# Editing a minibinder against an Anaplasma head-tail connector protein

The target was the phage gp6-like head-tail connector protein from Anaplasma.

Target sequence: MMENSVFQILRKSSSKEFPVSLEDAKLFLGINNNKEDALLRNLISISTEYAQWYIERSLMQQTWQLSYSGEVVPKKIYLPFGPLISVTSVNTTSAGDEKVAIKSNNYCIDMLRSSIELSSCLNSVRVEIVYSAGYLAPEIIPAQVRHGILHHTAISYKNRSNVDIKHMTFLKEMYLPFRELKLVL

Starting binder: GYSDLDPLFEDYDFKYESEDGETVFYAKYEDGIYKIYLFYKDKVVIMKFPKKKKYTDEELIKLAKEIVKDL

Folding the sequences together gives this model.
């Protein structure tokens, strides 16, 4: 029975660091001064968010909370916006509103598939999973994704408000091979 | 501006943006299921839930505001 099932994902925190540095962007653009640093940082931030949302992966380390509510909590749960780094906590709630922290020996993590399998969740109507995802360092991020962010920053810098659909199509094509497969739809 | 990211635009049939620009909300209703994205400052909420009857626009705006209150 699928009625009243609610699935929620919350980004609790994000990194202050970006996949590409201000200096990387300046070198890419041939800029040798600091007059437009604030603009460039903003453009890097926007380009990074675009890449993350298009490919559905956390690029820098981020903390997420996944919540599922329903008649029966699924035994196996996919943790989106991978790659998965670690699971911080798993909490379940019973129909009587009793909240229970599930110890790590009562669940299994599949790091490759970014999923978690709960050993004992009998009578639970809600689960909350807090986890970290992303790449541990910018140089671990696929180079084509980092290059796409640099290119997006440059497009925005050179064109300001005149970024058009052709520019965005090119970026999508660069990112397409790195989009997360949704094996659990 | 650029807060409206392309992947979030192409797939949604409703969008709401607050007057102060701090909230951006997207919703899509397909096969009795809503999928929503809500952006509020640096926080993001993605929800998926069943709904037999499609919300009105006013109900969607109310939902967006209720989600923000819990953040």
């Amino acid at each position: 029975m699928m009625e009243n099932s609610v699935f929620q994902i919350l980004r609790k925190s994000s990194s202050k660091e970006f996949p590409v540095s201000l200096e990387d962007a300046k070198l890419f653009l041939g800029i040798n001064n600091n007059k437009e640093d604030a603009l460039l940082r903003n453009l890097i931030s926007i380009s990074t968010e675009y890449a993350q949302w298009y490919i559905e992966r956390s690029l820098m380390q981020q903390t997420w909370q996944l919540s599922y509510s329903g008649e029966v909590v699924p035994k196996k749960i996919y943790l989106p916006f991978g790659p998965l780094i670690s699971v911080t906590s798993v909490n379940t709630t019973s129909a009587g509103d009793e909240k229970v922290a599930i110890k790590s020996n009562n669940y299994c993590i599949d790091m490759l598939r970014s999923s978690i399998e709960l050993s004992s969740c009998l009578n639970s109507v809600r689960v909350e999973i807090v986890y970290s995802a992303g790449y541990l360092a910018p140089e671990i991020i696929p180079a084509q994704v980092r290059h796409g962010i640099l290119h997006h920053t440059a497009i925005s810098y050179k064109n300001r408000s005149n970024v058009d659909i052709k520019h965005m199509t090119f970026l999508k094509e660069m990112y397409l091979p790195f989009r997360e497969l949704k094996l659990v739809l | 501006g650029y807060s409206d990211l392309d992947p979030l635009f192409e797939d949604y049939d409703f969008k709401y943006e607050s007057e102060d620009g701090e909230t951006v909300f997207y919703a899509k209703y397909e096969d009795g299921i809503y999928k929503i994205y809500l952006f509020y400052k640096d926080k993001v909420v993605i929800m998926k839930f069943p709904k037999k009857k499609k919300y009105t626009d006013e109900e969607l705006i109310k939902l967006a505001k209720e989600i923000v209150k819990d953040l």

Every structure and binding effect described here was predicted by computation, not measured.

## 1. Phe49Ser

Binder Phe49, on strand 4, rested against target Val6. With serine in its place, computed binding went down, and the starting design remained the baseline. Ser49 only grazed Val6 and its neighbors, probably being too small and polar to replace the ring.

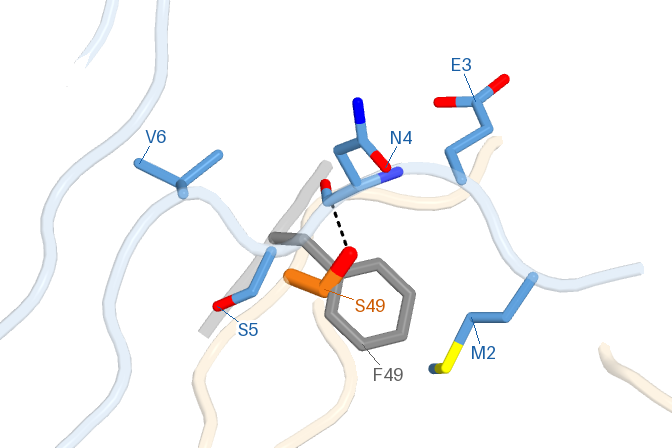
Phe49Ser, with the old side chain in gray, the new one in orange, and target Met2 through Val6 in blue. These views use one predicted model apiece and draw its polar contacts as dashes; the text goes by what most predictions agree on, which may be fewer bonds.

## 2. Asp4Val

Asp4, in a binder loop, had no stable contact with the target. Valine sent computed binding up, and this variant became the baseline. Val4 lay against target Ile46, a nonpolar neighbor that plausibly suited an uncharged residue better than a carboxylate.

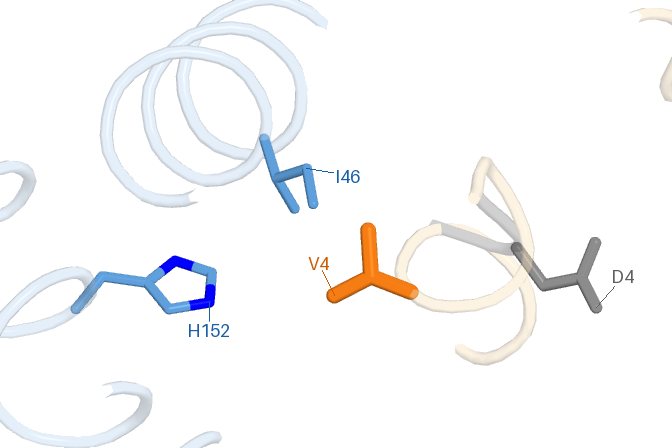
Asp4Val beside target Ile46 and His152.

## 3. Tyr37Phe

This edit removed the hydroxyl from Tyr37, which leaned on target Trp53 from binder strand 3. Computed binding went up, and the edit was kept. Phe37 retained Trp53 and added target Val184 and Leu185. Binder Phe9 also reached Leu185, while binder Lys35 and Ile46 engaged Val184. The less polar ring probably fitted this hydrophobic patch better.

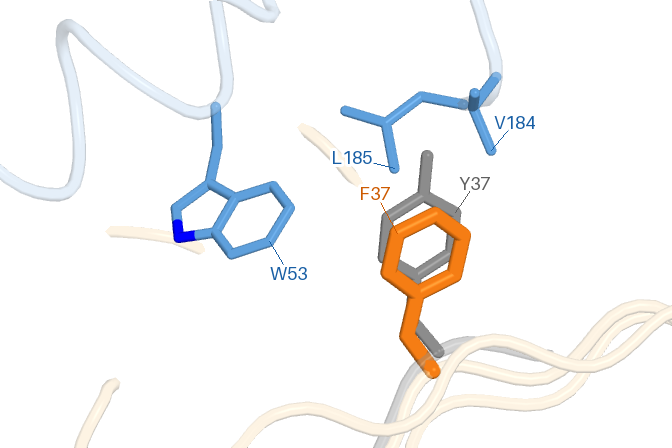
Tyr37Phe with target Trp53, Val184 and Leu185.

## 4. Leu5Phe + Lys35Ser

Leu5, on binder helix 1, touched target Tyr50 and Trp53, while Lys35, on strand 3, hydrogen-bonded to the backbone of target Val184. Editing both drove computed binding far down, so neither edit was retained. Neither new residue held a target contact, and binder Phe9 and Phe37 lost target Leu185. The bulkier ring, the missing hydrogen bond or both could have been responsible.

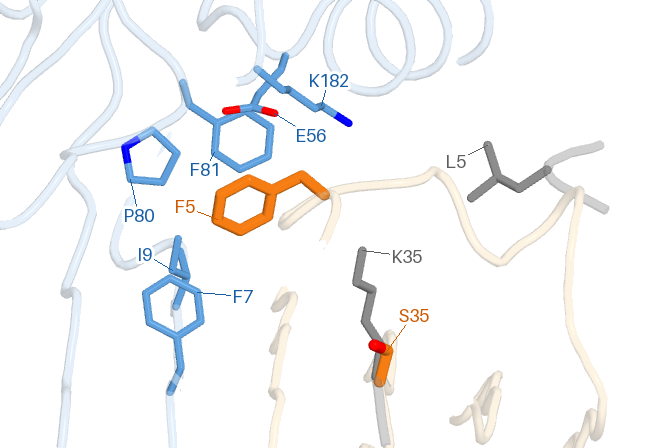
Leu5Phe + Lys35Ser, with the old binder overlaid on the new pose, near target Phe7, Ile9, Phe81 and Lys182.

## 5. Val4Asn

Binder Val4, which contacted target Ile46, was exchanged for polar asparagine. Computed binding stayed about level, and valine remained. Asn4 touched the same residue, suggesting that the earlier gain owed more to removing aspartate's charge than to adding a hydrophobic group.

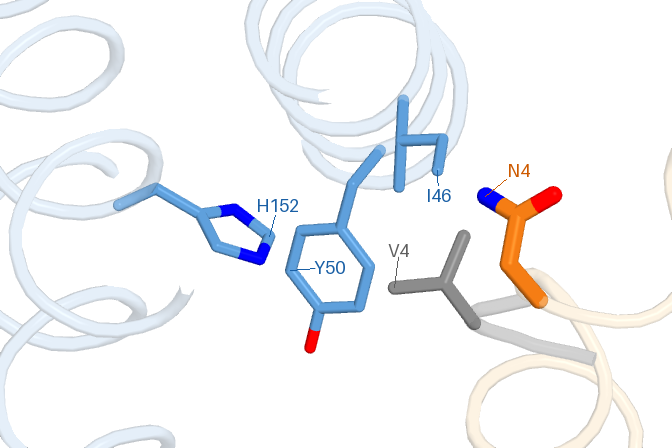
Val4Asn near target Ile46, Tyr50 and His152.

## 6. Phe39His + Val45Glu

On binder strands 3 and 4, Phe39 met target Trp53 and Val45 met target Gln8. Computed binding went down with this pair of edits, which was dropped. The binder shifted: His39 had no lasting partner, Glu45 merely brushed target Leu10 and Arg11, and binder Leu5 and Phe9 lost their packing. Added polarity may have unsettled the interface, but neither edit was tested alone.

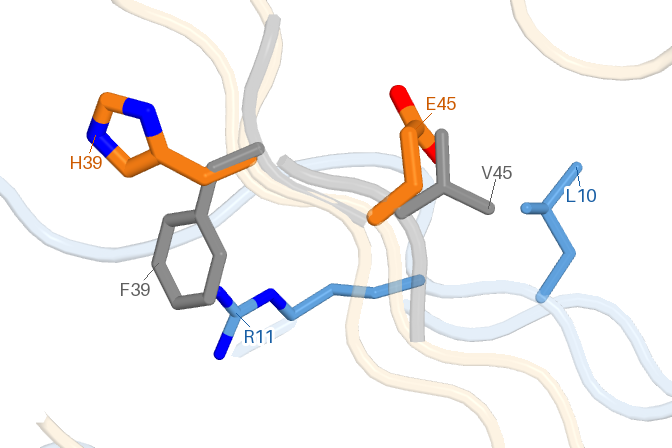
Phe39His + Val45Glu near target Leu10 and Arg11, with the old binder overlaid on the new pose.

## 7. Met47Leu

Met47, on binder strand 4, lay against target Gln8. Leucine left computed binding essentially unchanged, and the baseline stood. Leu47 made the same contact, so the two nonpolar side chains appeared interchangeable.

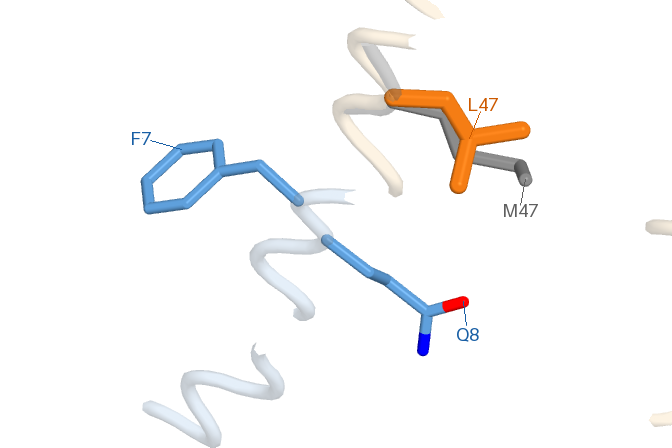
Met47Leu beside target Phe7 and Gln8.

## 8. Met47Arg

The same methionine beside target Gln8 was next replaced with arginine. Computed binding went up, and Arg47 entered the baseline. It preserved the packing and added a hydrogen bond to Gln8. The likely advantage was a long side chain with a tip able to donate hydrogen bonds.

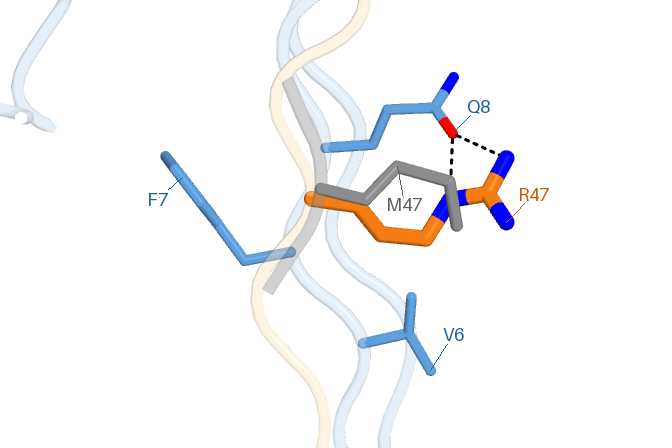
Met47Arg with target Val6, Phe7 and Gln8.

## 9. Leu8Trp + Ile46Leu

Leu8, on binder helix 1, sat among target Tyr50, Trp53 and Tyr54. Binder Ile46, on strand 4, touched target Ile9, Trp53, Phe81 and Val184. Computed binding went down sharply, and the variant was discarded. In the shifted complex, Trp8 retained only Trp53, while Leu46 kept its backbone bond to Ile9 but lost Phe81 and Val184. Both replacements were hydrophobic, which pointed to a shape mismatch at one or both sites.

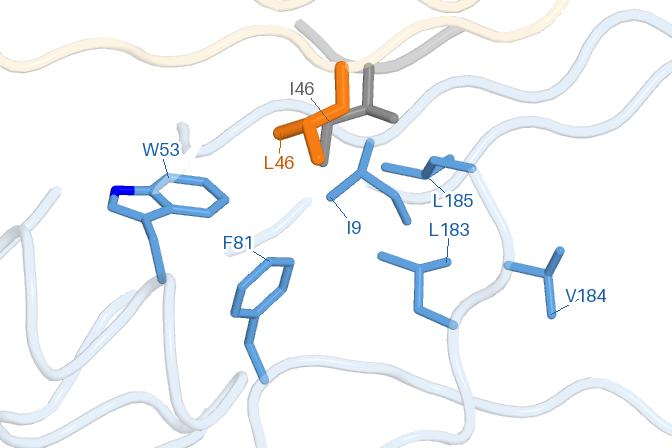
Ile46Leu among target Ile9, Trp53, Phe81 and Val184.

## 10. Pro7Asp + Lys43Tyr

Pro7, on binder helix 1, lacked a regular target partner, and Lys43, on strand 4, skimmed target Arg11 and Lys12. Together the edits moved computed binding up, and both were carried forward. Asp7 packed against and hydrogen-bonded to target Tyr50 and formed a salt bridge with target Lys172. Tyr43 made only glancing contacts, but neighboring Asp42 gained a salt bridge to target Lys16. These polar pairings probably helped, although the credit could not be divided between the edits.

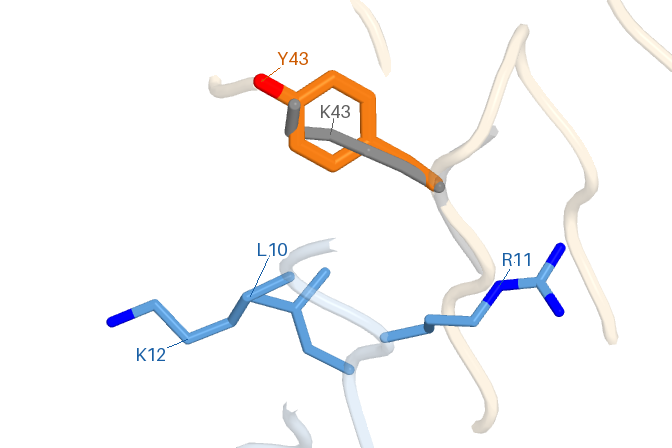
Lys43Tyr near target Leu10, Arg11 and Lys12.

## 11. Glu19Ser + Glu66Lys

Neither Glu19, in a binder loop, nor Glu66, on helix 2, engaged the target. Computed binding held about steady after both were replaced, and the baseline was unchanged. Binder Pro50 picked up target Met2, but the edited positions stayed off the interface, which likely explained their small effect.

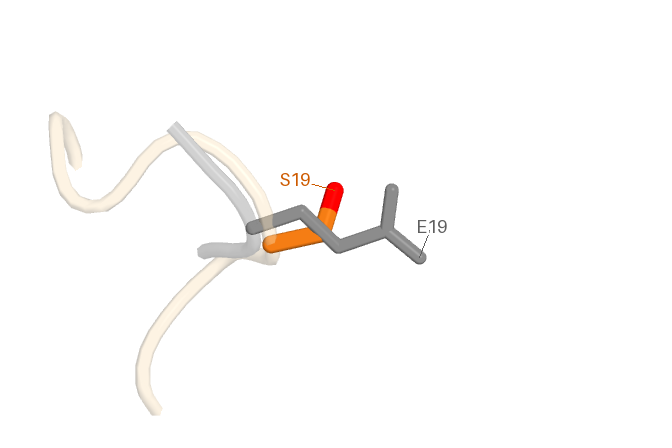
Glu19Ser, with no target residue close enough to draw.

## 12. Phe9Val + Arg47Lys

Phe9, on binder helix 1, contacted target Leu185, while binder Arg47 touched target Val6 and hydrogen-bonded to Gln8. Shortening both took computed binding steeply down, and the variant was set aside. Val9 no longer reached the target, Lys47 kept only its packing against Gln8, and binder Leu5 lost target Tyr50 and Trp53. New contacts from binder Tyr2 and Glu10 apparently could not compensate. Either edit might have caused the drop.

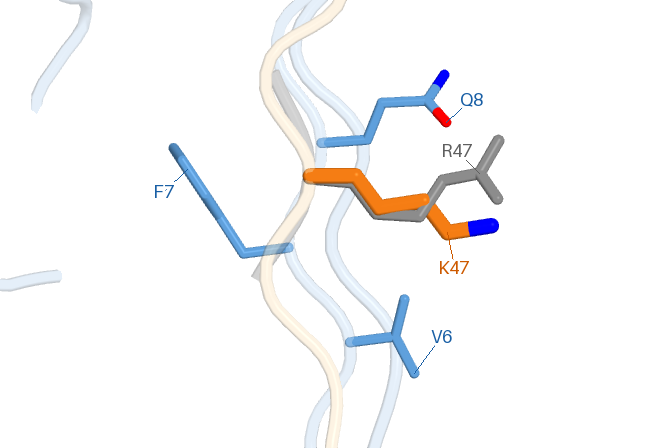
Arg47Lys beside target Val6, Phe7 and Gln8.

## 13. Phe39Glu

Binder Phe39, resting on target Trp53, became glutamate. There was little change in computed binding, so phenylalanine stayed. Glu39 traded the ring contact for a salt bridge with target Arg11, though it also sat near the like charge of target Glu49. Gains and losses may have canceled.

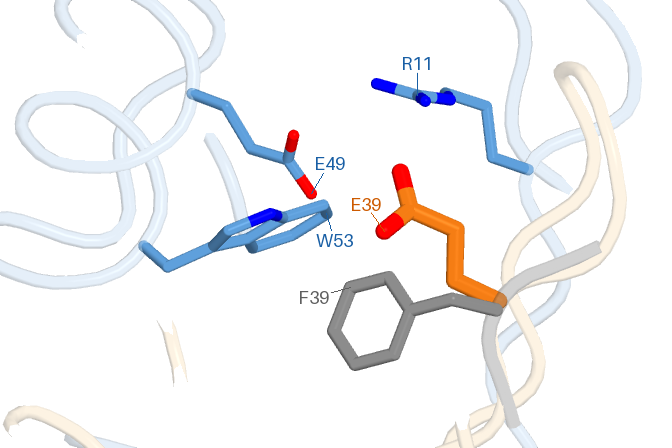
Phe39Glu with target Arg11, Glu49 and Trp53.

## 14. Val44Phe

Val44, on binder strand 4, shared a backbone hydrogen bond with target Arg11 and nestled against Arg11 and Trp53. Computed binding went far down with phenylalanine, which was not kept. Phe44 preserved those contacts and added target Glu49, but binder Asp42 lost its bonds to target Arg11 and Lys16. The large ring probably displaced the adjoining loop.

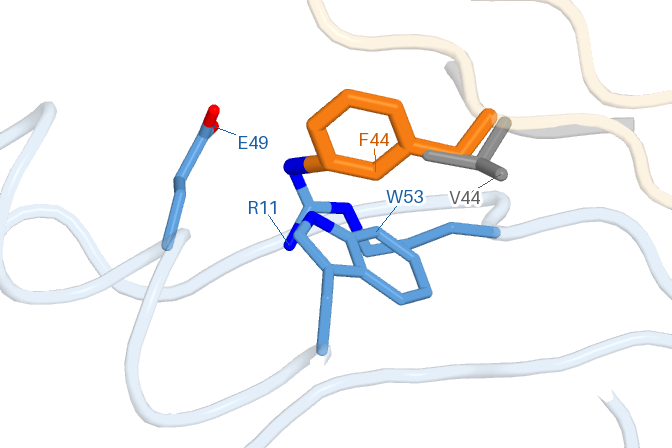
Val44Phe among target Arg11, Glu49 and Trp53.

## 15. Val44Leu

Leucine was then tried in place of the same valine beside target Arg11 and Trp53. Computed binding went down, though less severely, and Val44 remained. Leu44 kept the backbone bond and Trp53 but packed against target Trp64 instead of Arg11, and binder Asp42 again lost its salt bridge. Both results suggested little room for anything larger than valine.

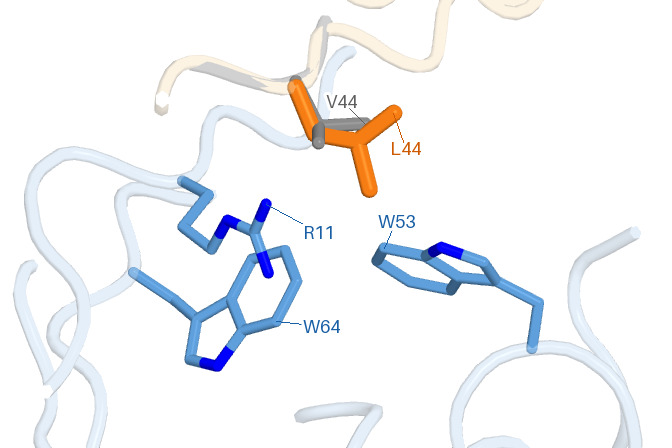
Val44Leu with target Arg11, Trp53 and Trp64.

## 16. Arg47Phe

An aromatic ring replaced binder Arg47, the partner of target Val6 and Gln8. The edit brought computed binding down and was rejected. Phe47 still touched Gln8 but lost Val6 and the hydrogen bond. As with methionine and leucine, packing against Gln8 alone seemed unable to match arginine.

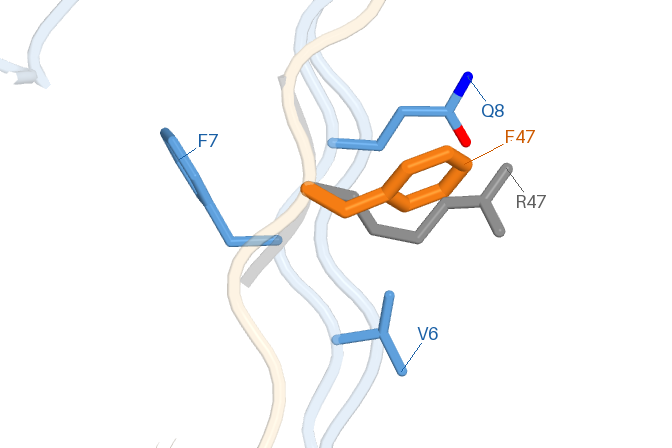
Arg47Phe near target Val6, Phe7 and Gln8.

## 17. Ile46Trp

Binder Ile46, surrounded by target Ile9, Trp53, Phe81 and Val184, was enlarged to tryptophan. Computed binding went down, leaving isoleucine in the baseline. Trp46 reached target Phe7 but gave up Trp53 and Phe81, while binder Lys35 lost its hydrogen bond and Asp42 its salt bridge. The indole was probably too bulky for this site.

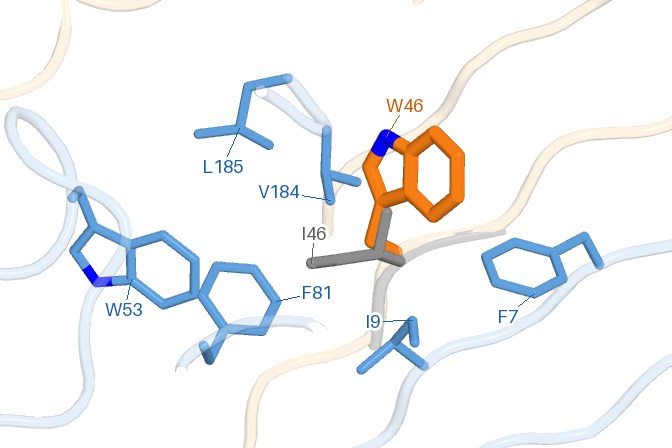
Ile46Trp among target Phe7, Ile9, Trp53, Phe81 and Val184.

## 18. Lys48Val

Lys48, on binder strand 4, lay against target Phe7 and shared a backbone hydrogen bond with it. With valine, computed binding was about the same, and the edit was not adopted. Val48 kept both interactions, which evidently did not require lysine's charge or length.

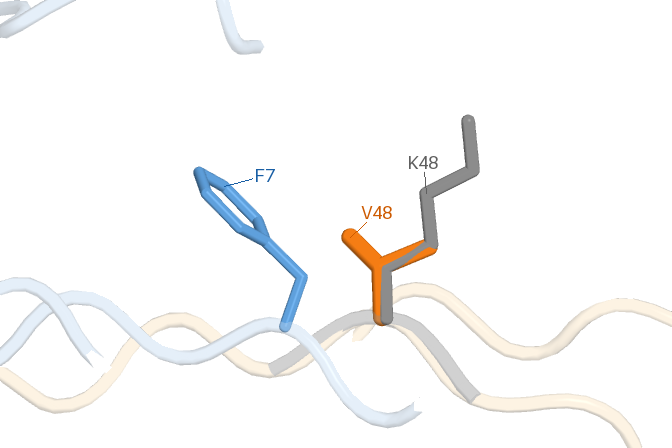
Lys48Val beside target Phe7.

## The final design and what the target favored

The best design carried Asp4Val + Pro7Asp + Tyr37Phe + Lys43Tyr + Met47Arg, and its computed binding was far above that of the starting binder.

Final binder: GYSVLDDLFEDYDFKYESEDGETVFYAKYEDGIYKIFLFYKDYVVIRKFPKKKKYTDEELIKLAKEIVKDL

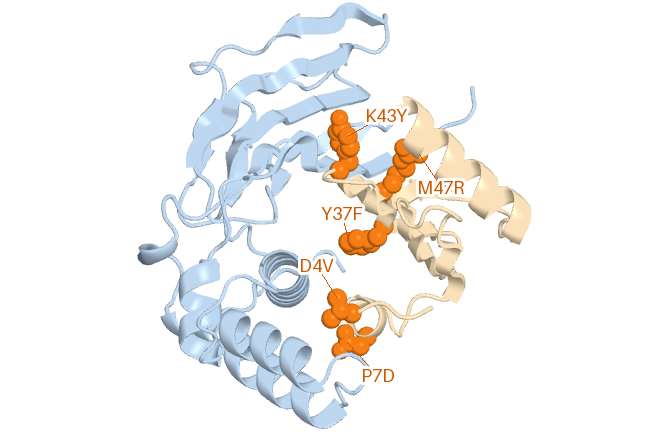
The final complex, with the target in pale blue, the binder in pale orange, and side chains that differ from the start as orange spheres.

In the confidently predicted interface, binder Val44, Ile46 and Lys48 paired through their backbones with target Arg11, Ile9 and Phe7. Along this binder strand, the predictions favored compact valine at 44, isoleucine at 46, hydrogen-bonding arginine at 47 and phenylalanine over serine at 49.

Beside the strand, binder Leu5, Leu8, Phe9 and Phe37 covered the hydrophobic surface formed by target Tyr50, Trp53, Tyr54, Val184 and Leu185. The predictions preferred a ring without a hydroxyl at binder position 37 and an uncharged residue at 4. They also favored Asp7 together with Tyr43, a combination that brought salt bridges to target Lys172 and Lys16.

Binder position 39 tolerated glutamate, and 48 tolerated valine. The edits to avoid, by these predictions, were added bulk at 44 or 46, a small polar residue at 49, removal of the hydrogen bond at 47, and combinations that loosened the hydrophobic packing of helix 1.